Target, a PqqD family protein from Actinomycetes: MTPDSVPVPRLDVRFRNIRGQVLIARGEDALELTEAAAFVFRRIDGTRTVRRIGEELAAEYGIGADEAVTDAGDVLTHLAEAGFIGVEAPSS

Starting design, an antibody Fv: VH: QVQLVQSGAEVKKPGASVKVSCKASGYTFTNHIMHWVRQAPGQGLEWMGRIDFGDGDTKYAPRLQDRVTMTRDTSTSTVYMELSSLRSEDTAVYYCARERLSFHQMMYWGQGTTVTVSS VL: DVVMTQSPLSLPVTLGQPASISCKSSQSLQDKFGKNHLNWFQQRPGQSPRRLIYEASNRASGVPDRFSGSGSGTDFTLKISRVEAEDVGVYYCMQDFELPYTFGQGTRLEIK

The predicted pose of the binder on its target:
């Protein structure tokens, strides 16, 4: 997934926050997220790019934009590979 | 880019204390975990402990917990590791390592600080 | 403490050939969600450690795809599909399932 990719939410994913333990589930698959990874997940709306989500992560956590865009991109790639989100390719 | 810059080499006598600093470049820490790992000459890696920069919470390796203290200074983005009652076996390179934000992984490592304990 | 045992401790390899390093833990590193809390680090001569693999099989950002991790529970493997000269160094597994975090003894990879 590149910084210009646009992640797409899936309607069959459930989100739970239980005393700081954040879980997402789809059917019988479940994945635990850190607080920052959960922040990234909650910014997915089918219109924000990876770059935009990373910039929002940087602002929220006070880290550099390059680190945050890379971090957000890795979270989103992991979520896509695990089947919890979709991806639309950017127009060229 | 994330950089962790550690304080310089130290030579100490047995029974003394050493305090090693680790400064992050250019950014305010919030809710970040910093680890300390040491490596004796020619030996493997030993985890010493970690500190949560946000609230100062610490976890120490049991065999060091009576001698190690980790602290942070939010105004300077600096973490400290102090080891007291030094012994010759404490001679090592001491590394700080920061977790990346969205994954609990020691990703960003300092350059290391050599501490030599000799009589 | 969880004991981490690596084998071999010394691994001479011909350039371009595969390499494989084993790591075994004294107890399961798998949590209730199926996540394995096993990591691999590389330390090149004179350098700080570098993360290669997290959660047993996930490559860290910037790590070449010739590195792969596998395994679950107590038995884990790091593989290098084609060893390059820059791969010389010591490789460590580490568990972060329970405190204190513990490392394997290290595997020295050399070009023969």
């Amino acid at each position: 997934m590149t910084p210009d990719s646009v992640p797409v939410p899936r309607l069959d994913v459930r989100f739970r926050n239980i005393r700081g333990q954040v879980l997402i589930a789809r059917g019988e698959d479940a994945l635990e997220l850190t607080e920052a990874a959960a922040f990234v997940f909650r910014r997915i709306d089918g219109t924000r790019t990876v770059r935009r989500i990373g910039e929002e992560l940087a602002a929220e956590y006070g880290i550099g934009a390059d680190e945050a865009v890379t971090d957000a991109g890795d979270v989103l790639t992991h979520l896509a590979e695990a089947g919890f989100i979709g991806v639309e390719a950017p127009s060229s | 880019q994330v950089q962790l810059v550690q304080s310089g080499a130290e030579v100490k006598k047995p029974g003394a204390s050493v305090k090693v600093s680790c400064k992050a470049s250019g950014y305010t820490f919030t809710n970040h975990i910093m680890h300390w790992v040491r490596q004796a000459p020619g030996q493997g890696l030993e985890w010493m402990g970690r500190i949560d920069f946000g609230d100062g919470d610490t976890k120490y390796a049991p065999r060091l917990q009576d001698r190690v203290t980790m602290t942070r200074d939010t105004s300077t983005s600096t973490v400290y590791m102090e080891l007291s009652s030094l012994r010759s076996e404490d001679t090592a390179v001491y590394y700080c390592a920061r977790e990346r934000l969205s994954f609990h992984q020691m990703m960003y490592w300092g350059q290391g600080t050599t501490v030599t304990v000799s009589s | 403490d969880v004991v981490m045992t690596q084998s071999p401790l010394s691994l001479p390899v011909t350039l371009g050939q595969p390499a494989s390093i084993s790591c075994k833990s004294s107890q399961s590193l798998q949590d209730k969600f199926g996540k394995n809390h096993l990591n691999w680090f590389q330390q090149r001569p004179g350098q700080s450690p570098r993360r290669l693999i997290y959660e047993a099989s996930n490559r860290a950002s910037g790590v070449p795809d010739r590195f792969s991790g596998s395994g679950s529970g107590t038995d884990f493997t790091l593989k290098i599909s084609r060893v390059e000269a820059e791969d010389v160094g010591v490789y460590y597994c580490m568990q972060d399932f329970e405190l204190p975090y513990t490392f394997g003894q290290g595997t020295r990879l050399e070009i023969k």

Heavy- and light-chain residues carry the prefixes H: and L:, and target residues have none. Numbering is sequential along each chain and follows no antibody scheme. All structures and effects on binding described here come from computation, not experiment.

The site is largely helical and combines the acidic residues E67, D71 and D74 with a nonpolar patch formed by A36, L57, Y61 and I63. In the starting design, CDR-H3 reaches both areas, CDR-H1 meets the backbone of Y61, and CDR-L1 lies against L23 and E32. Each variant is built on and compared with the reference, the top-ranked design at that point, which is initially the starting design.

## Variant 1: H:F103L

H:F103L, in CDR-H3, is predicted to bind worse and is not kept. The phenylalanine rests against D74 and V75, whereas leucine reaches only V75. The smaller side chain is still hydrophobic but probably covers this helix less fully than the ring does.

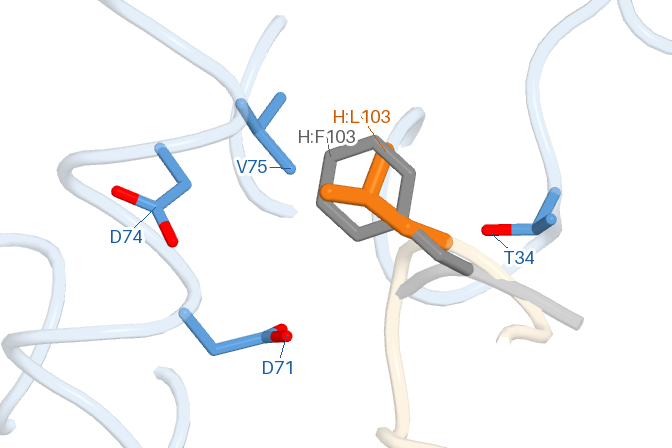
H:F103L near D71, D74 and V75, with the old side chain in gray, the new one in orange and target residues in blue. Throughout, dashed lines are the polar contacts of just the one model drawn; some don't hold up in repeat predictions, and the text doesn't count them.

## Variant 2: H:S102E/L:K32N

With H:S102E/L:K32N, predicted binding is much weaker, and the reference stands. H:S102 in CDR-H3 sits against A36 and A37 and hydrogen-bonds to T34 and D71, while L:K32 in CDR-L1 only grazes Q21. The variant cannot be placed reliably on the target. A longer, negative side chain beside D71 is a plausible cause, although the mutations are not tested separately.

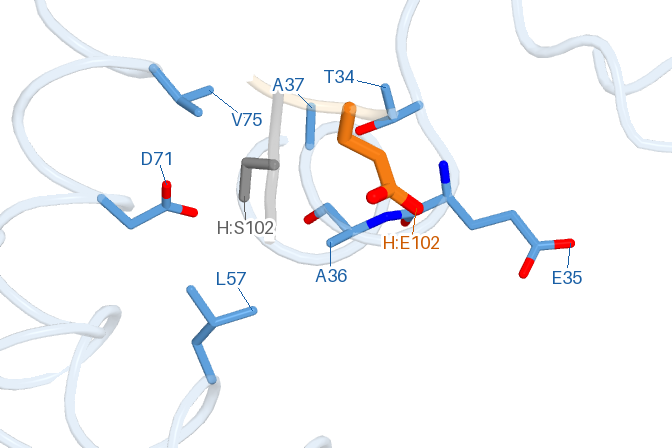
H:S102E laid onto the reference pose, near T34, A36, A37 and D71.

## Variant 3: H:Y108H

H:Y108H ranks far lower and is discarded. The tyrosine, at the end of CDR-H3, lies against E67. The smaller, more polar imidazole may fail to replace that packing or to support the loop, but the modelled complex is too uncertain to show its contacts.

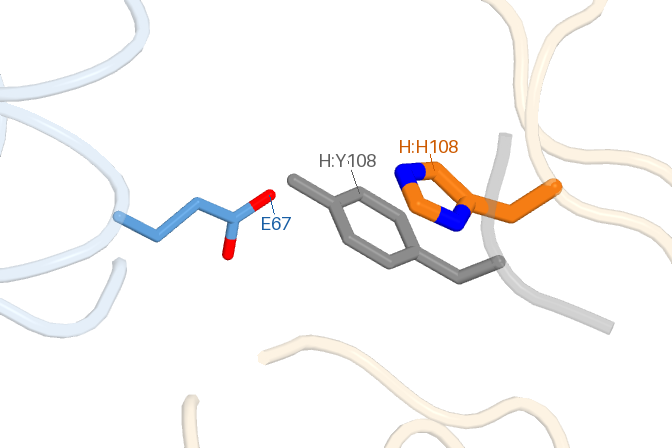
H:Y108H beside E67.

## Variant 4: H:Y27A/H:Y108V

The double mutant H:Y27A/H:Y108V is predicted to bind far worse and is dropped. In the reference, H:Y27 of CDR-H1 brushes G62, I63 and G64, and H:Y108 contacts E67. No dependable binding geometry emerges for the variant. Removing both rings could cost packing at the target or within the antibody, and the share of each is unknown.

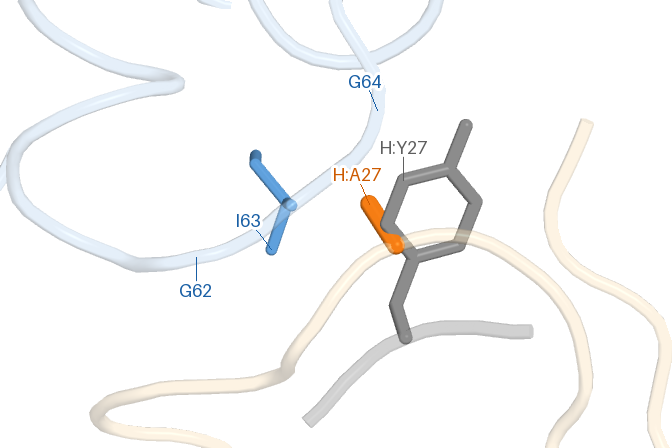
H:Y27A laid onto the reference pose, near G62, I63 and G64.

## Variant 5: H:F53A

H:F53A improves the modelled interface and becomes the reference. Neither phenylalanine nor alanine at this CDR-H2 position touches the target consistently, but contacts shift elsewhere. H:T28 now meets G62, H:N31 hydrogen-bonds to the Y61 backbone, and H:F103 reaches D71. Meanwhile, H:S102 gives up its backbone hydrogen bond to T34 and its packing with A36 and A37. Removing the bulky ring may let neighbouring CDR-H1 settle closer to the target.

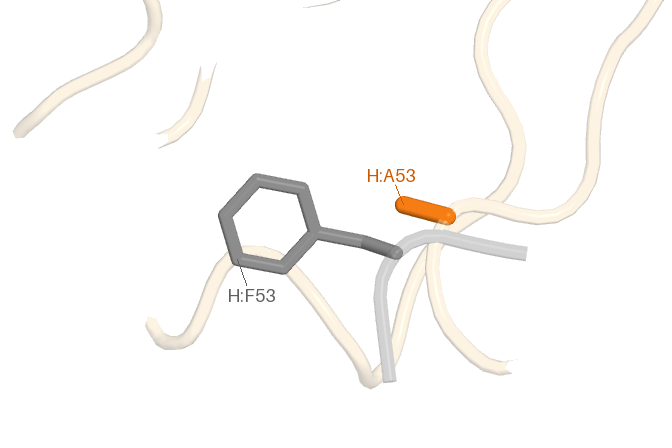
H:F53A, with no target residue close enough to be drawn.

## Variant 6: H:M107A/L:N58T

H:M107A/L:N58T ranks higher, and both mutations are carried forward. H:M107 in CDR-H3 leans on E67, a contact that alanine does not maintain. Position L:58 in CDR-L2 has no regular target partner with either side chain. The contacts do not explain the gain, and neither mutation can be credited alone.

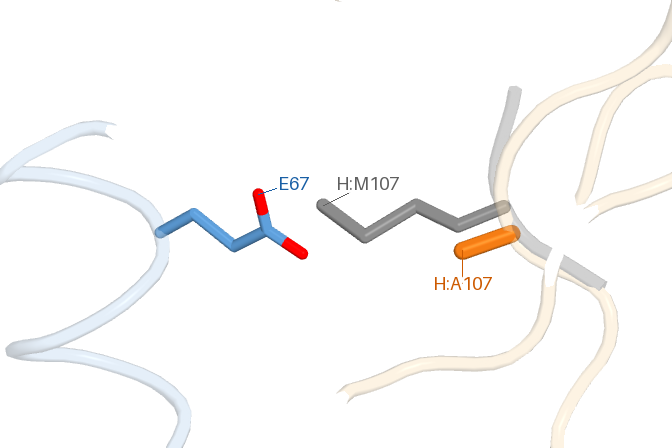
H:M107A beside E67.

## Variant 7: H:M106I

Predicted binding is stronger with H:M106I, which joins the reference. This CDR-H3 residue makes no persistent target contact before or after. Nearby, the H:S102 backbone regains its hydrogen bond to T34 and H:H104 packs against the same residue, while H:T28 loses its packing with G62 and H:F103 with D71. The β-branched isoleucine is less flexible than methionine and may act indirectly, by shaping the loop.

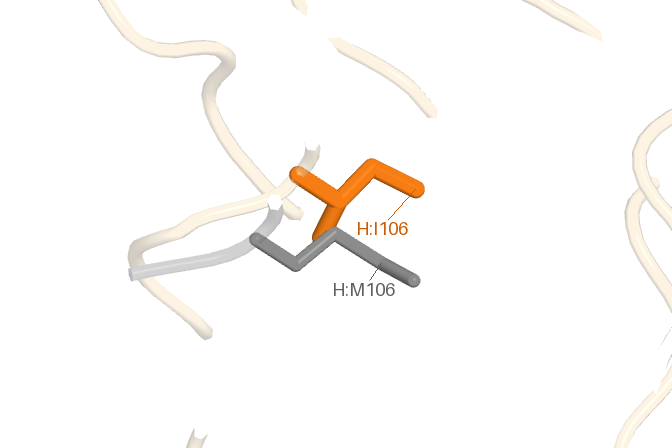
H:M106I, with no target residue near enough to be shown.

## Variant 8: H:L101H

With H:L101H, the modelled interface deteriorates sharply, so leucine stays. This CDR-H3 side chain fits against A36, L57, Y61 and I63. Histidine misses L57 while retaining the others, and the T34 contacts of H:S102 and H:H104 disappear. A flat, polar ring seems a poor match for a patch suited to a branched hydrocarbon.

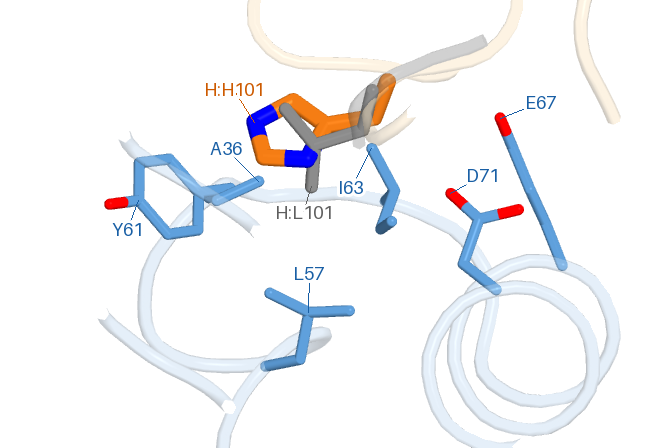
H:L101H among A36, L57, Y61 and I63.

## Variant 9: H:S102Y/H:F103L

H:S102Y/H:F103L ranks far below the reference and is not retained. Tyrosine spreads over A37, D71, D74, V75 and H78 and hydrogen-bonds to H78, but the serine's hydrogen bonds to T34 and D71 are gone. H:F103 by now covers D74, V75 and H78, of which leucine keeps only H78.

Also lost are the packing of H:N31 with Y61 and of H:H104 with T34, and a hydrogen bond from L:K32 to the A30 backbone. The large tyrosine may displace the loop despite its new contacts, though the leucine could also contribute.

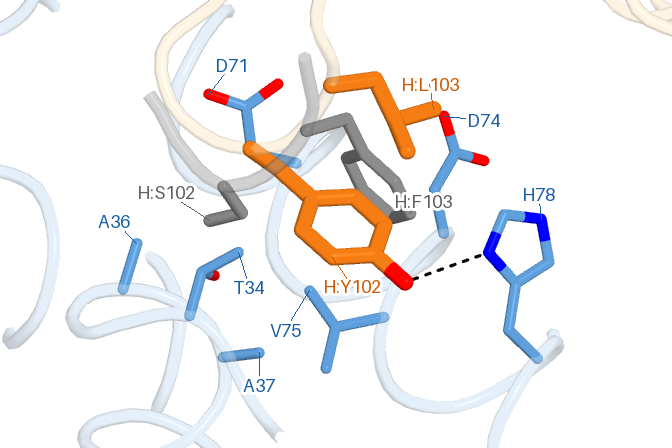
H:S102Y/H:F103L near A37, D71, D74, V75 and H78.

## Variant 10: H:R98N

H:R98N greatly weakens predicted binding and is rejected. The arginine at the base of CDR-H3 forms a salt bridge with E67, whereas the short, neutral asparagine finds no stable partner on the target. CDR-H1 also loses the hydrogen bonds from H:T28 and H:N31 to the backbone of G62 and Y61, respectively. This suggests that the arginine helps position the adjacent loop as well as pairing with the acid.

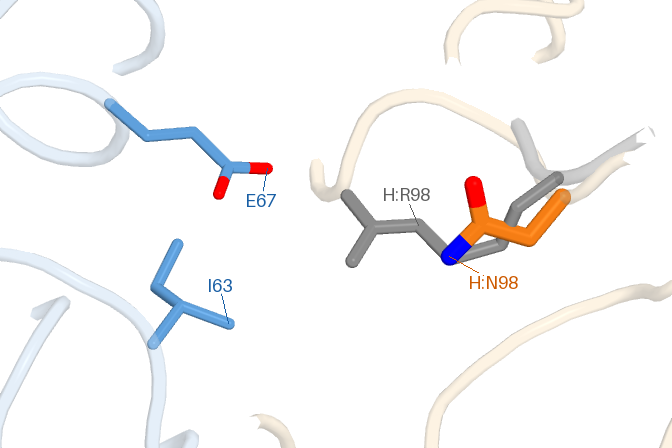
H:R98N near I63 and E67.

## Variant 11: H:F103S/L:F33L

The pair H:F103S/L:F33L is predicted to bind much worse and is set aside. Serine holds none of the phenylalanine's contacts with D74, V75 and H78. In CDR-L1, L:F33 lies against L31, A82 and F84 in the current reference, and leucine retains only L31. H:S102 and H:H104 also disengage from T34, although H:T28 gains packing with G62. Reduced coverage of both surfaces probably explains the drop, in unknown proportions.

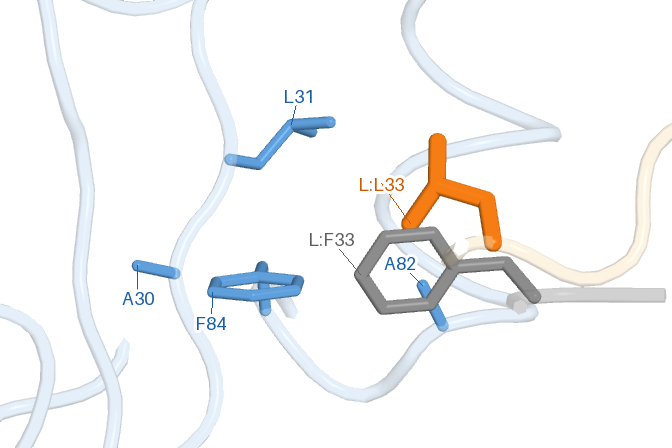
L:F33L near A30, L31, A82 and F84.

## Variant 12: H:N31V

H:N31V, in CDR-H1, ranks lower, leaving the reference unchanged. Valine still touches Y61, but its side chain cannot hydrogen-bond to that residue's backbone as the amide does. H:T28 also trades its backbone hydrogen bond with G62 for a bond to the Y61 backbone. This edge of the site appears to favor a polar partner over packing alone.

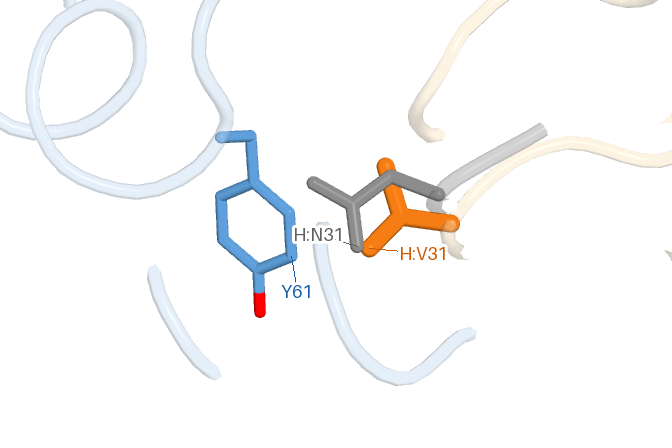
H:N31V beside Y61.

## Variant 13: L:K35N

L:K35N leaves predicted binding about the same and is not adopted. The CDR-L1 lysine runs along H78 and forms a salt bridge with E81, while asparagine only skims them. H:T28 gains packing with G62, and H:H104 loses it with T34. The salt bridge seems to add little, perhaps because water competes well for these charges.

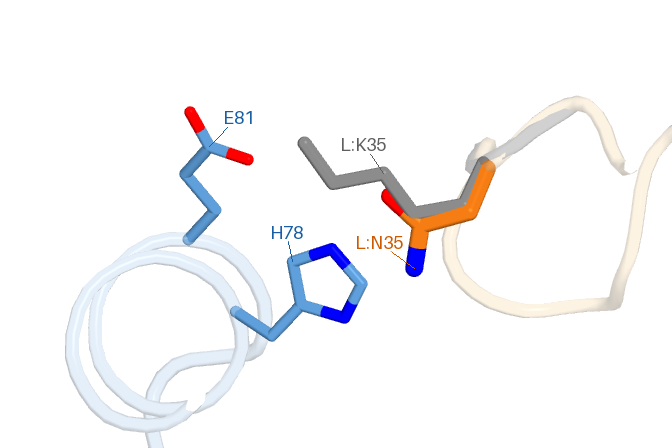
L:K35N near H78 and E81.

## Variant 14: H:Y27Q/H:R100S

H:Y27Q/H:R100S ranks much lower and is not carried forward. H:R100 in CDR-H3 forms salt bridges with D71 and D74, whereas H:Y27 has only marginal contact with G62 and I63. How the variant would sit on the target is unresolved. Loss of the positive charge is the likelier cause, but a structural role for the H:Y27 ring cannot be excluded.

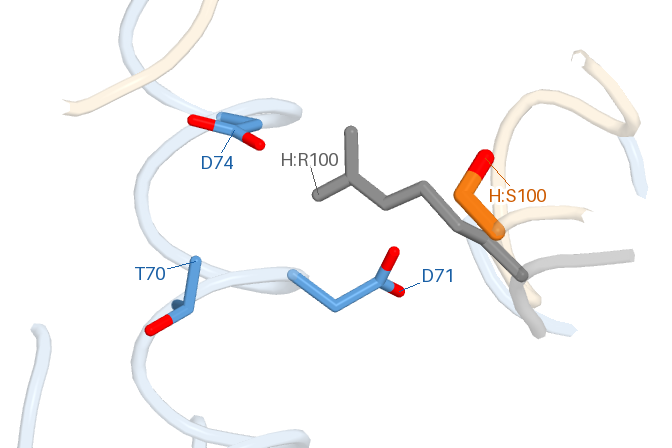
H:R100S near T70, D71 and D74.

## Variant 15: H:Y27F

H:Y27F ranks about level with the reference, which keeps its tyrosine. Either ring makes only glancing contact with G62 and I63, so the hydroxyl appears dispensable. Whether the ring itself matters remains open, because alanine and glutamine are tested here only alongside other mutations.

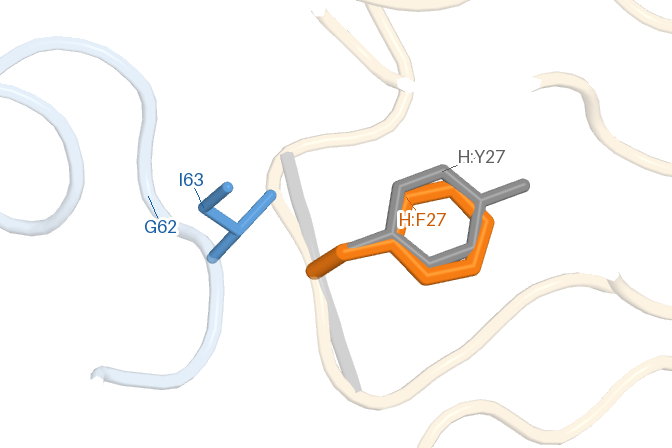
H:Y27F near G62 and I63.

## Variant 16: H:F103L/L:F33H

Predicted binding is essentially unchanged by H:F103L/L:F33H, and the reference is retained. Leucine contacts V75 and H78 but loses D74. Histidine preserves the packing with L31, A82 and F84 and also touches and hydrogen-bonds to D29, while H:T28 gains packing with G62. Since H:F103L alone ranks lower in variant 1, the histidine may offset its cost. Alternatively, the current reference may simply tolerate leucine better than the starting design does.

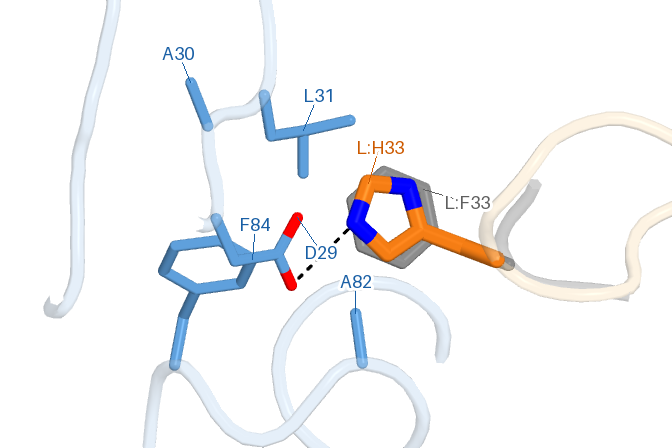
L:F33H near D29, L31, A82 and F84.

## Variant 17: H:S102A

H:S102A is predicted to bind about as well as the reference and does not replace it. Alanine preserves the backbone hydrogen bonds to T34 and D71, and rests against D71 where the hydroxyl had bonded. Small size thus seems more important than the hydroxyl, consistent with the low ranks of the double mutants carrying glutamate or tyrosine here.

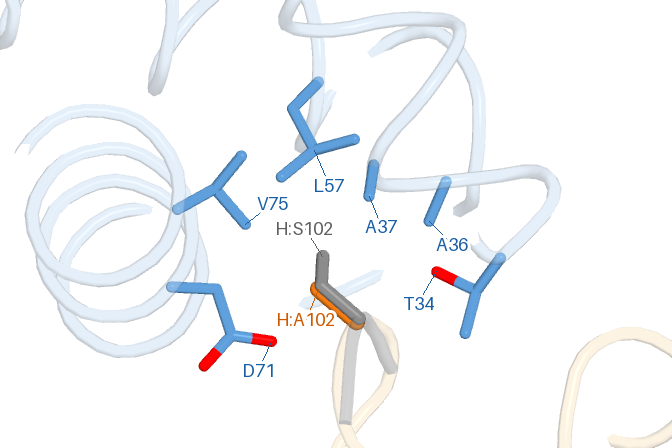
H:S102A near T34, A36, A37 and D71.

## Variant 18: H:Y108F

H:Y108F makes no appreciable difference to the ranking, and tyrosine is kept. The reference tyrosine both lies against E67 and hydrogen-bonds to it, and phenylalanine retains only the packing. Set beside the large loss with histidine in the starting design, this points to the six-membered ring as the useful feature.

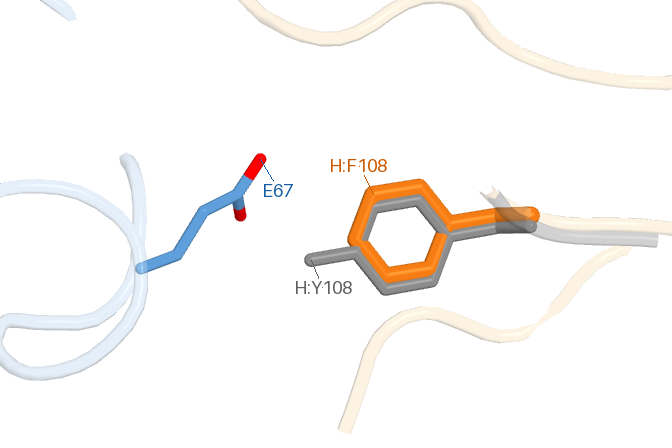
H:Y108F beside E67.

## Final design and target preferences

The best design overall is variant 7, which carries H:F53A/H:M106I/H:M107A/L:N58T and is predicted to bind far better than the starting design. Its interface is modelled with confidence.

Final sequence: VH: QVQLVQSGAEVKKPGASVKVSCKASGYTFTNHIMHWVRQAPGQGLEWMGRIDAGDGDTKYAPRLQDRVTMTRDTSTSTVYMELSSLRSEDTAVYYCARERLSFHQIAYWGQGTTVTVSS VL: DVVMTQSPLSLPVTLGQPASISCKSSQSLQDKFGKNHLNWFQQRPGQSPRRLIYEASTRASGVPDRFSGSGSGTDFTLKISRVEAEDVGVYYCMQDFELPYTFGQGTRLEIK

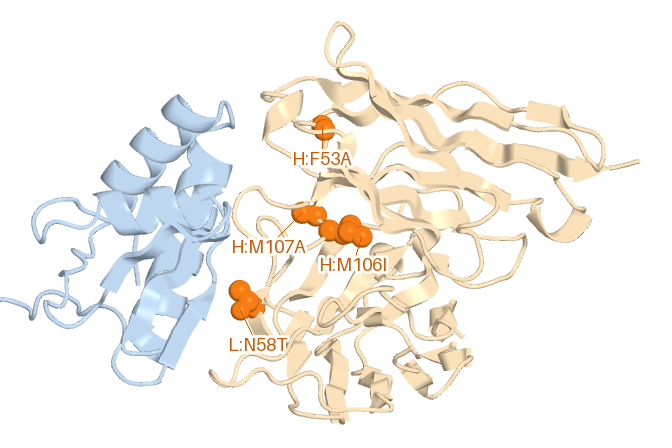
The final complex, with the target in pale blue, the binder in pale orange and side chains that differ from the start as orange spheres.

The predictions favor a binder whose CDR-H3 matches both the charge and the nonpolar surface of the site. Arginine is preferred at H:98, facing E67, and probably at H:100, facing D71 and D74. Leucine suits H:101 in the A36, L57, Y61 and I63 patch. Serine or alanine at H:102 lets the backbone reach T34 and D71, phenylalanine at H:103 covers D74, V75 and H78, and tyrosine or phenylalanine at H:108 lies against E67.

Around this core, the models prefer the hydrogen-bonding asparagine to valine at H:31. They are compatible with a ring at L:33 against L31, A82 and F84, and depend little on the charge at L:35. The retained mutations all leave side chains without steady target contacts, so positions that may shape the loops also deserve attention, notably alanine at H:53 and isoleucine at H:106.

The predictions argue against removing the H:98 arginine or placing histidine at H:101 or H:108. On the less direct evidence of double mutants, they also disfavor a bulky or acidic residue at H:102, serine at H:100 or H:103, and valine at H:108.